# Designing a minibinder for cobalt-precorrin-8 methylmutase

The target is cobalt-precorrin-8 methylmutase from Synechocystis sp.

Target sequence: MIPLEHPILLESFAHIDRSVGPHNLSSQEYAIARRVIHSTADFDFLHLLRFAPDLPQAEFDPDLPEHQAIARGIESLRHGQTIVVDVNMVKQGIQGLVQRTFNNPIQTAIDFATIADPGKTRTETGMDRCIAQFPEAIYVIGNAPTALLTLCQAIAAGKAKPALVIGVPVGFIGVLEAKKALSLLPCPQIRVEGNKGGSPVAAGIVNALLMLAWREG

Starting binder sequence: GLTKEEIASEVLFGDDIDKLEEELQEVFDEVAGDKEKLFEFIETLKKARVLASEFDAEHEDDPNADEYEKRAIRFFKIYEKILESVLFANQ

Folding the sequences together gives this model.
């Protein structure tokens, strides 16, 4: 039986563990952070990941679904929930492990739109169409802040109730605004603070969740 | 050159990504027997992927955006092949 995790991945994890040392993340949070660091070679992600909303006058309740993002992600993946990704580079990063674990359907938002609607990006247009068909899917935004903002607007309007939102777009234009919008929604979410993100980060988070779901299930 | 910037530039804008694959395989062959150099090479490839992904995301409206994504995906497959070669080199 071929192992699901490559030995070089395990060796990389050992290097990361020695470099990080003590930390305040839970074991599951650290499993996610470690895989993101592995995928990017960037230790900044240890302190940039967020696993809950930043509600300004938040009545923190650890039993609320939005405070259980990892558990909700694990449950949804284990039950075969659809994964909607914004771009195909995210799909390429996760499809190998998805196929070998729970075989979740993967839908790529940009493939739902050959041509952008007037005044929208192509990923924004495709995301609208995915939301209409898969309102409860796991949403993984690795590139496009406009796709994330569209999803946030749909959640606020009651048109979507994702099982989990992984909101890790990258860049300097619109990224902070989209991440802020997500941070203020009471939905299960994993995001990265600041301008860092991207499809390697998005895939790392999903793949860590898949392994947590597989081992703990 | 083998900096993360040079690799990312060749991925996105180079004339021949198959030639890049051959060059990276040659570097792997040179460093495969030296654990620290191999680690540094793999870390450089990871960072090059991040740079290529960042460029692709920042240029979503570029007329060549689909090509940048195809090239980044091709590079990810090259990276995966190199990781498989690391497995066999450790036998």
């Amino acid at each position: 039986m071929i192992p699901l995790e490559h030995p070089i991945l395990l060796e990389s994890f050992a290097h990361i563990d020695r470099s990080v040392g003590p930390h305040n993340l839970s074991s599951q949070e650290y499993a996610i952070a470690r895989r993101v660091i592995h995928s990017t070679a960037d230790f900044d992600f240890l302190h940039l990941l967020r696993f809950a909303p930043d509600l300004p006058q938040a009545e923190f309740d650890p039993d609320l679904p939005e405070h259980q993002a990892i558990a909700r992600g694990i449950e949804s993946l284990r039950h075969g929930q659809t994964i909607v990704v914004d771009v195909n580079m995210v799909k390429q990063g996760i499809q190998g492990l998805v196929q070998r674990t729970f075989n979740n359907p993967i839908q790529t938002a940009i493939d739902f739109a050959t041509i952008a609607d007037p005044g929208k990006t192509r990923t924004e247009t495709g995301m609208d169409r995915c939301i209409a068909q898969f309102p409860e899917a796991i949403y993984v935004i690795g590139n496009a802040p406009t796709a994330l903002l569209t999803l946030c607007q749909a959640i606020a309007a009651g048109k979507a109730k994702p099982a989990l939102v992984i909101g890790v777009p990258v860049g300097f234009i619109g990224v902070l605004e989209a991440k802020k919008a997500l941070s203020l929604l009471p939905c299960p979410q994993i995001r990265v603070e600041g301008n860092k993100g991207g499809s390697p980060v998005a895939a790392g988070i999903v793949n860590a969740l898949l392994m947590l779901a597989w081992r703990e299930g | 050159g083998l900096t993360k910037e040079e690799i990312a530039s060749e991925v996105l804008f180079g004339d021949d990504i198959d030639k890049l694959e051959e060059e990276l395989q040659e570097v792997f062959d040179e460093v495969a027997g030296d654990k620290e150099k191999l680690f540094e090479f793999i870390e450089t490839l990871k960072k090059a992927r991040v740079l290529a992904s960042e460029f692709d995301a920042e240029h979503e409206d570029d007329p060549n955006a689909d090509e940048y994504e195809k090239r980044a995906i091709r590079f990810f497959k090259i990276y995966e092949k190199i990781l498989e070669s690391v497995l066999f080199a450790n036998q």

Every structure and every verdict on binding here comes from prediction, not measurement.

## Ile73 to Glu

Ile73, in the binder's fourth helix, rests against the target's Asn88, Met89 and Gln92, so what happens with glutamate there? Predicted binding is greatly reduced. The calculation cannot place this variant reliably, so its contacts are unknown. Burying a charge beside Met89 is probably costly.

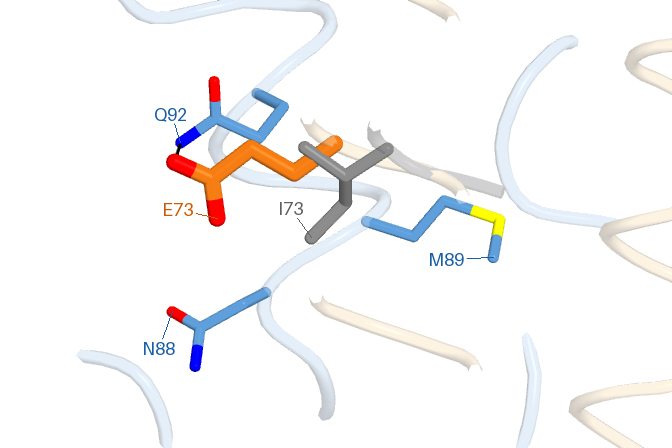
Ile73 to Glu, with the old side chain in gray, the new one in orange, and target residues Asn88, Met89 and Gln92 in blue. Only one of the repeated predictions is pictured each time, with dashes for its possible hydrogen bonds; only those that persist from model to model count as bonds in the text.

## Phe39 to Asn

In the binder's third helix, Phe39 touches the target's His15; how does asparagine compare? The calculation disfavors it. Asn39 makes no lasting contact with the target, suggesting that a short polar side chain cannot stand in for the ring's nonpolar surface.

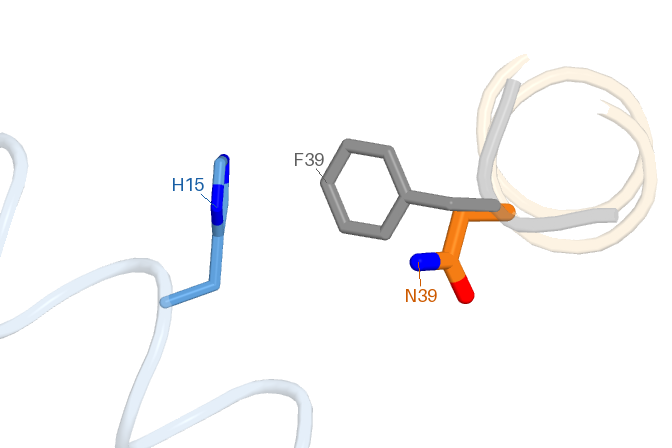
Phe39 to Asn beside the target's His15.

## Phe76 to Trp

What if Phe76, which meets the target's Gln92 and Gly93 from the fourth helix, becomes tryptophan? Predicted binding is improved, making this the best design so far. Trp76 keeps both contacts and also reaches the target's Met89, Ser199, Pro200 and Ala203. Its larger ring likely bridges two helical stretches of the target.

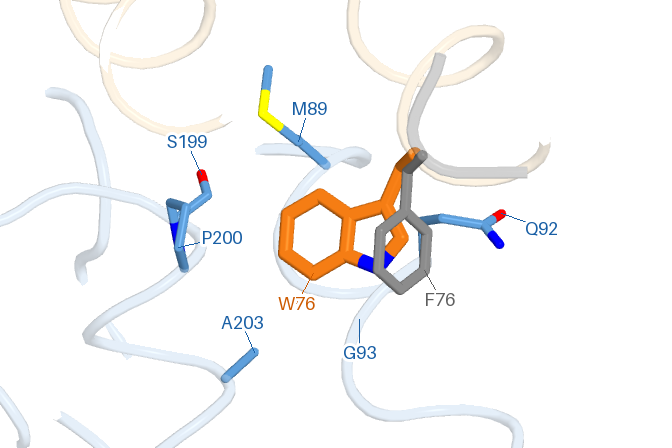
Phe76 to Trp among the target's Met89, Gln92, Gly93, Ser199, Pro200 and Ala203.

## Glu54 to Phe

Glu54 in the third helix lies against the target's Val170; what does phenylalanine do here? Predicted binding is essentially unchanged, and Glu54 stays. The ring touches the target's Val170, Gly171 and Phe172, but wider contact with this loop brings no evident gain.

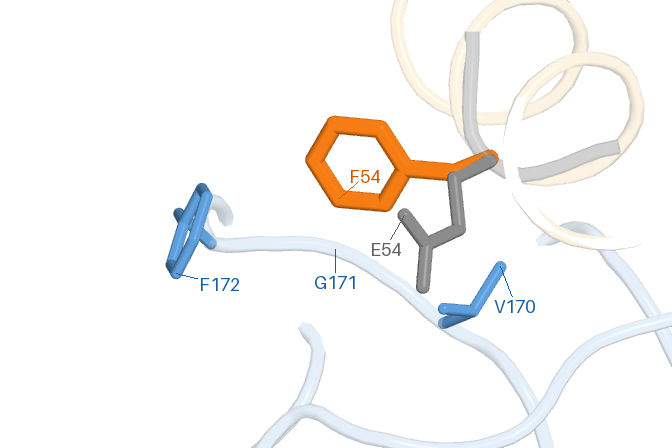
Glu54 to Phe near the target's Val170, Gly171 and Phe172.

## Arg49 to Met

With third-helix Arg49 now hydrogen bonding to the target's Ser39 and touching its Pro200, how does methionine fare? The calculation favors the replacement, which joins Trp76 in the best design so far. Met49 only grazes the target's Met89 and Pro200, so contacts alone do not explain the gain. A long, flexible, uncharged side chain may suit these nonpolar neighbors.

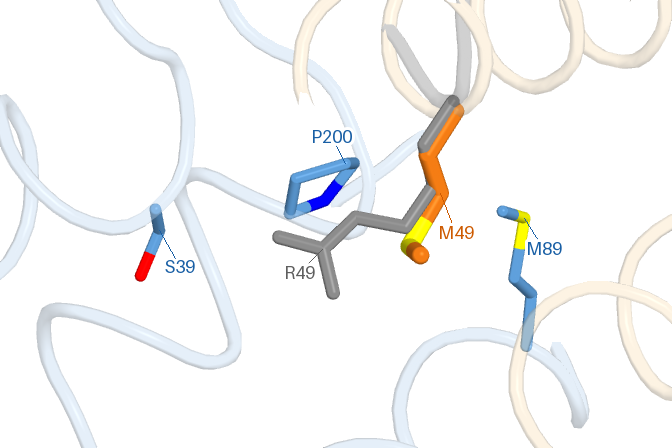
Arg49 to Met with the target's Ser39, Met89 and Pro200.

## Tyr79 to Ser

Tyr79 in the fourth helix just brushes the target's His38; what follows if it becomes serine? Predicted binding is reduced. Ser79 has no consistent partner on the target, and the binder's Val50, Leu83 and Leu87 lose contacts, although others appear. The tyrosine may help support the binder's helices.

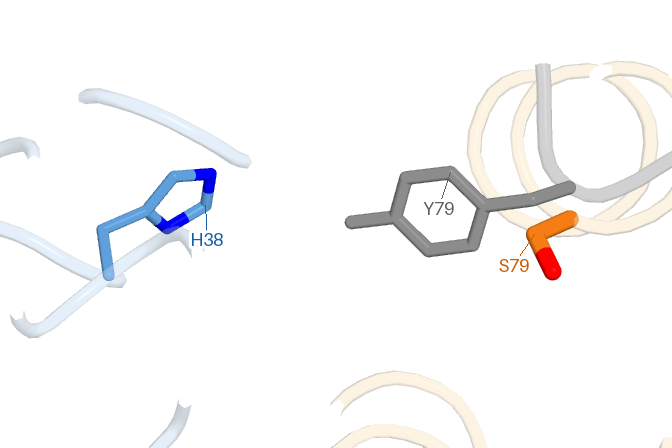
Tyr79 to Ser beside the target's His38.

## Lys47 to Asn

How does asparagine perform in place of third-helix Lys47, which leans on the target's Ala41? This variant is strongly disfavored by the calculation. Asn47 only skims the target's Thr40 and Ala41, and the binder's Lys46 loses touch with Ala41. Lysine's length or charge may matter, though these modest changes hardly explain so large a drop.

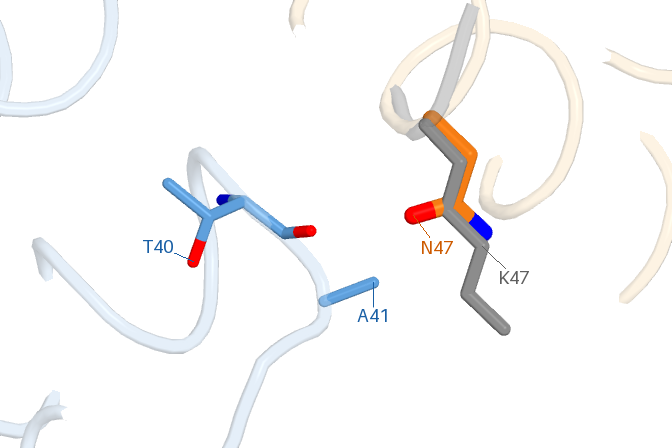
Lys47 to Asn near the target's Thr40 and Ala41.

## Phe39 to Gln

What does glutamine do where the binder's Phe39 meets the target's His15? It reduces predicted binding. Although longer than asparagine, Gln39 scarcely reaches His15, which again suggests that a polar amide is a poor match here.

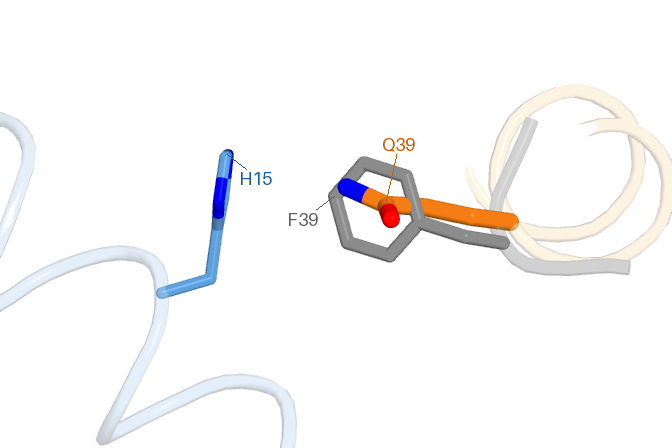
Phe39 to Gln beside the target's His15.

## Trp76 to Gln

The binder's Trp76 spans the target's helices around Gln92 and Pro200, so what is the effect of glutamine? Predicted binding falls. Gln76 retains only the target's Met89 and Gln92, apparently lacking the breadth to cover the rest of the patch.

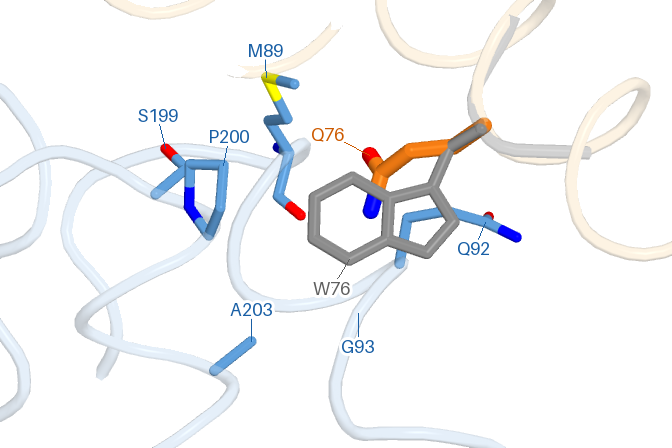
Trp76 to Gln among the target's Met89, Gln92, Gly93, Ser199, Pro200 and Ala203.

## Glu54 to Thr

What if the binder's Glu54, next to the target's Val170, becomes threonine? The calculation has no clear preference, so glutamate remains. Thr54 also touches Val170. Together with the phenylalanine variant, this suggests that neither size nor charge is critical here.

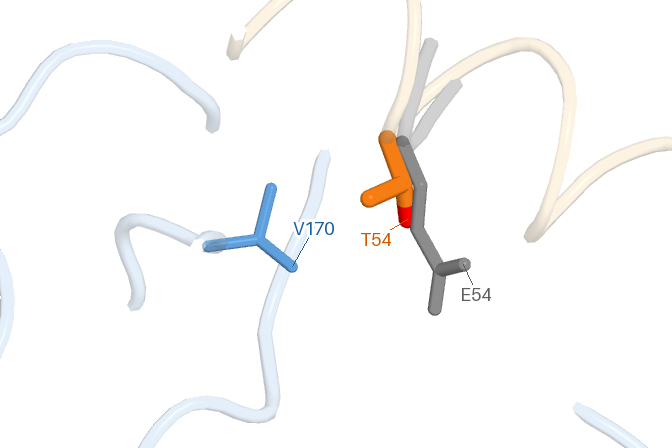
Glu54 to Thr beside the target's Val170.

## Ile73 to Val

How does valine compare with the binder's Ile73 against the target's Asn88, Met89 and Gln92? Predicted binding is slightly improved, and Val73 enters the best design so far. It keeps Asn88 and Gln92 while giving up Met89. A smaller side chain that stays nonpolar may fit a little more easily, though the contacts do not show why.

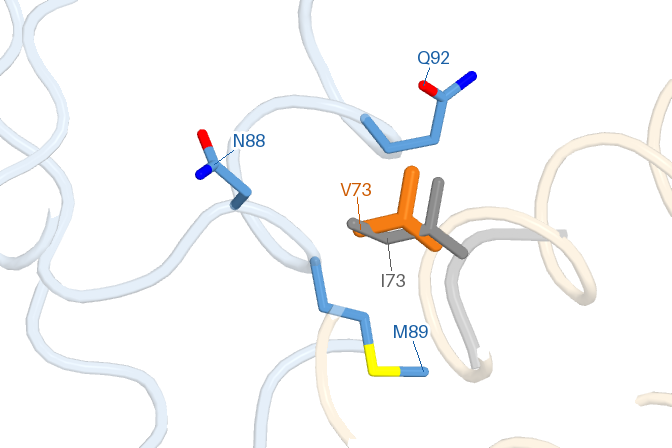
Ile73 to Val with the target's Asn88, Met89 and Gln92.

## Phe39 to Met

What happens when methionine replaces the binder's Phe39, still against the target's His15? Predicted binding stays about level, and Phe39 is retained. Met39 touches the target's Glu11 instead. Given the two amide variants, a sizable nonpolar side chain seems to matter more than an aromatic ring.

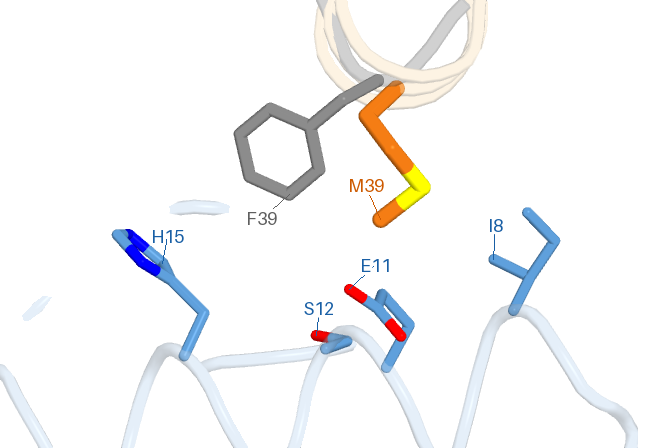
Phe39 to Met near the target's Ile8, Glu11, Ser12 and His15.

## Lys46 to Leu

Third-helix Lys46 hydrogen bonds to the target's His38 and also contacts its Ser39 and Ala41; how does leucine fare? It leaves predicted binding about the same and is not carried forward. Leu46 rests on His38 without the hydrogen bonds. Nonpolar contact, along with shifts elsewhere in the interface, may offset their loss.

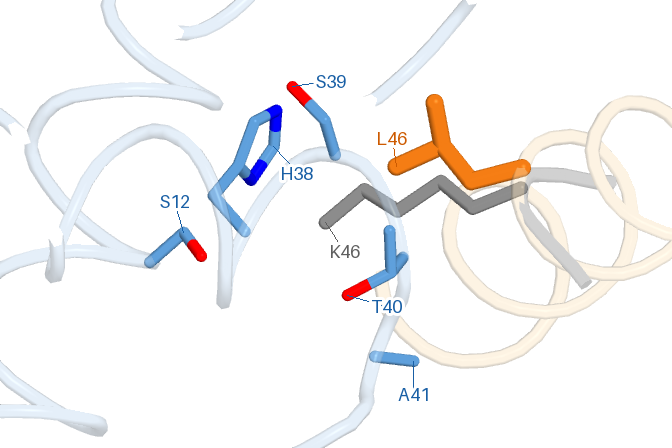
Lys46 to Leu with the target's His38, Ser39, Thr40 and Ala41.

## Val86 to Tyr

What does tyrosine do in place of fourth-helix Val86, which touches the target's His6 and Ile8? There is no clear change in predicted binding, so valine stays. Tyr86 keeps both contacts and hydrogen bonds to the target's Glu11, perhaps gaining little over the bonds both groups could make with water.

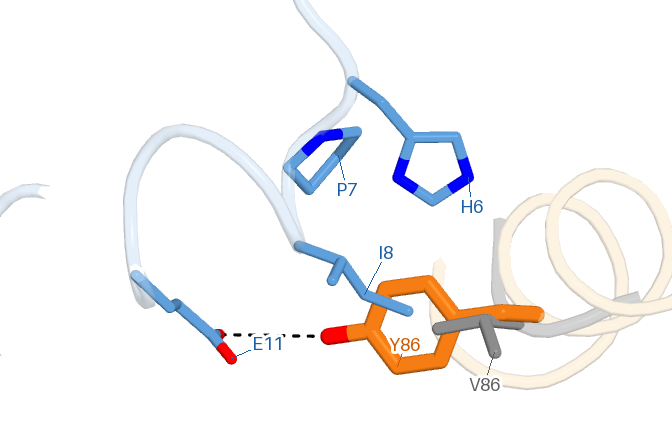
Val86 to Tyr near the target's His6, Pro7, Ile8 and Glu11.

## Trp76 to Phe

With Met49 and Val73 in the binder, what if Trp76, lying between the target's Gln92 and Pro200, returns to phenylalanine? The calculation disfavors the reversal. Phe76 touches the target's Met89, Gln92 and Gly93 but misses Ser199, Pro200 and Ala203, supporting the idea that tryptophan's reach matters.

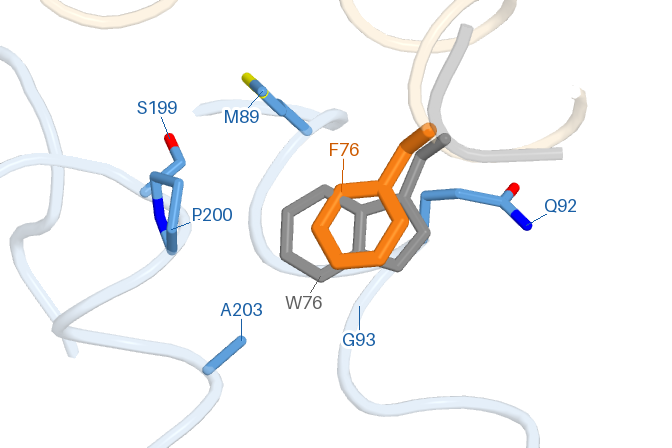
Trp76 to Phe among the target's Met89, Gln92, Gly93, Ser199, Pro200 and Ala203.

## Met49 to Val

The binder's Met49 lightly touches the target's Met89 and Pro200; how does valine compare? Predicted binding is reduced. Val49 makes the same faint contacts, which leaves the difference unexplained. Being nonpolar is apparently not enough, and methionine's flexibility or greater tendency to form a helix may count.

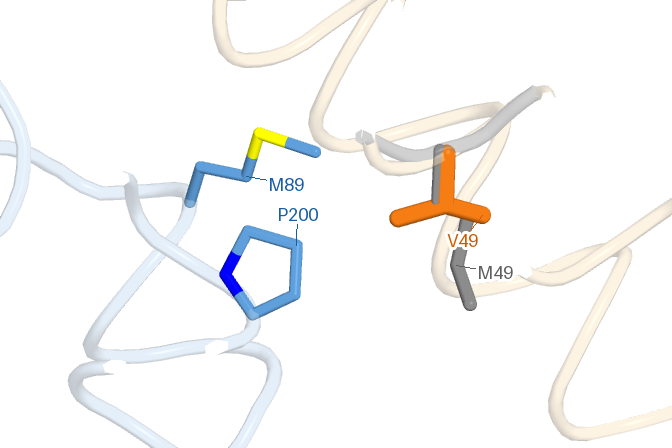
Met49 to Val beside the target's Met89 and Pro200.

## Arg49 to Met, Ile73 to Val and Phe76 to Trp together

The best design overall carries these three replacements. Its predicted binding is greatly improved over the start, and its interface is modelled with confidence.

Final binder sequence: GLTKEEIASEVLFGDDIDKLEEELQEVFDEVAGDKEKLFEFIETLKKAMVLASEFDAEHEDDPNADEYEKRAVRFWKIYEKILESVLFANQ

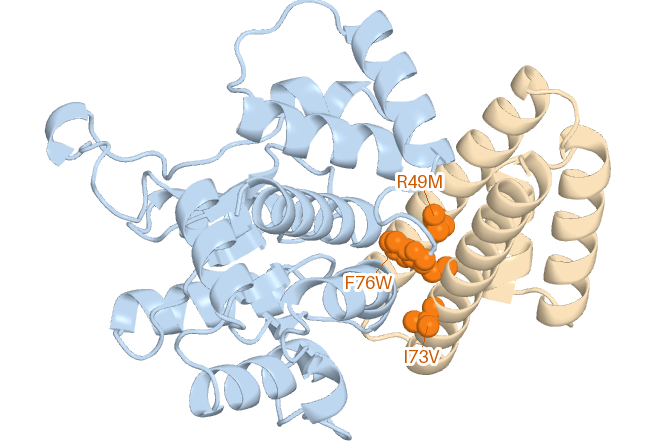
The final complex, with the target in pale blue, the binder in pale orange, and the binder's Met49, Val73 and Trp76 as orange spheres.

## What this target wants from a binder

The modelled interface rests mainly on the binder's third and fourth helices. The predictions favor tryptophan at position 76, reaching from the target's Met89, Gln92 and Gly93 across to its Ser199, Pro200 and Ala203. On the binder they also favor valine or isoleucine at 73, methionine at 49, phenylalanine or methionine at 39, and keeping Lys47 and Tyr79. Positions 46, 54 and 86 tolerate the replacements tried, without predicted gain.

The predictions argue most strongly against glutamate at 73 and asparagine at 47. They also disfavor polar amides at 39, phenylalanine or glutamine at 76, arginine or valine at 49, and serine at 79.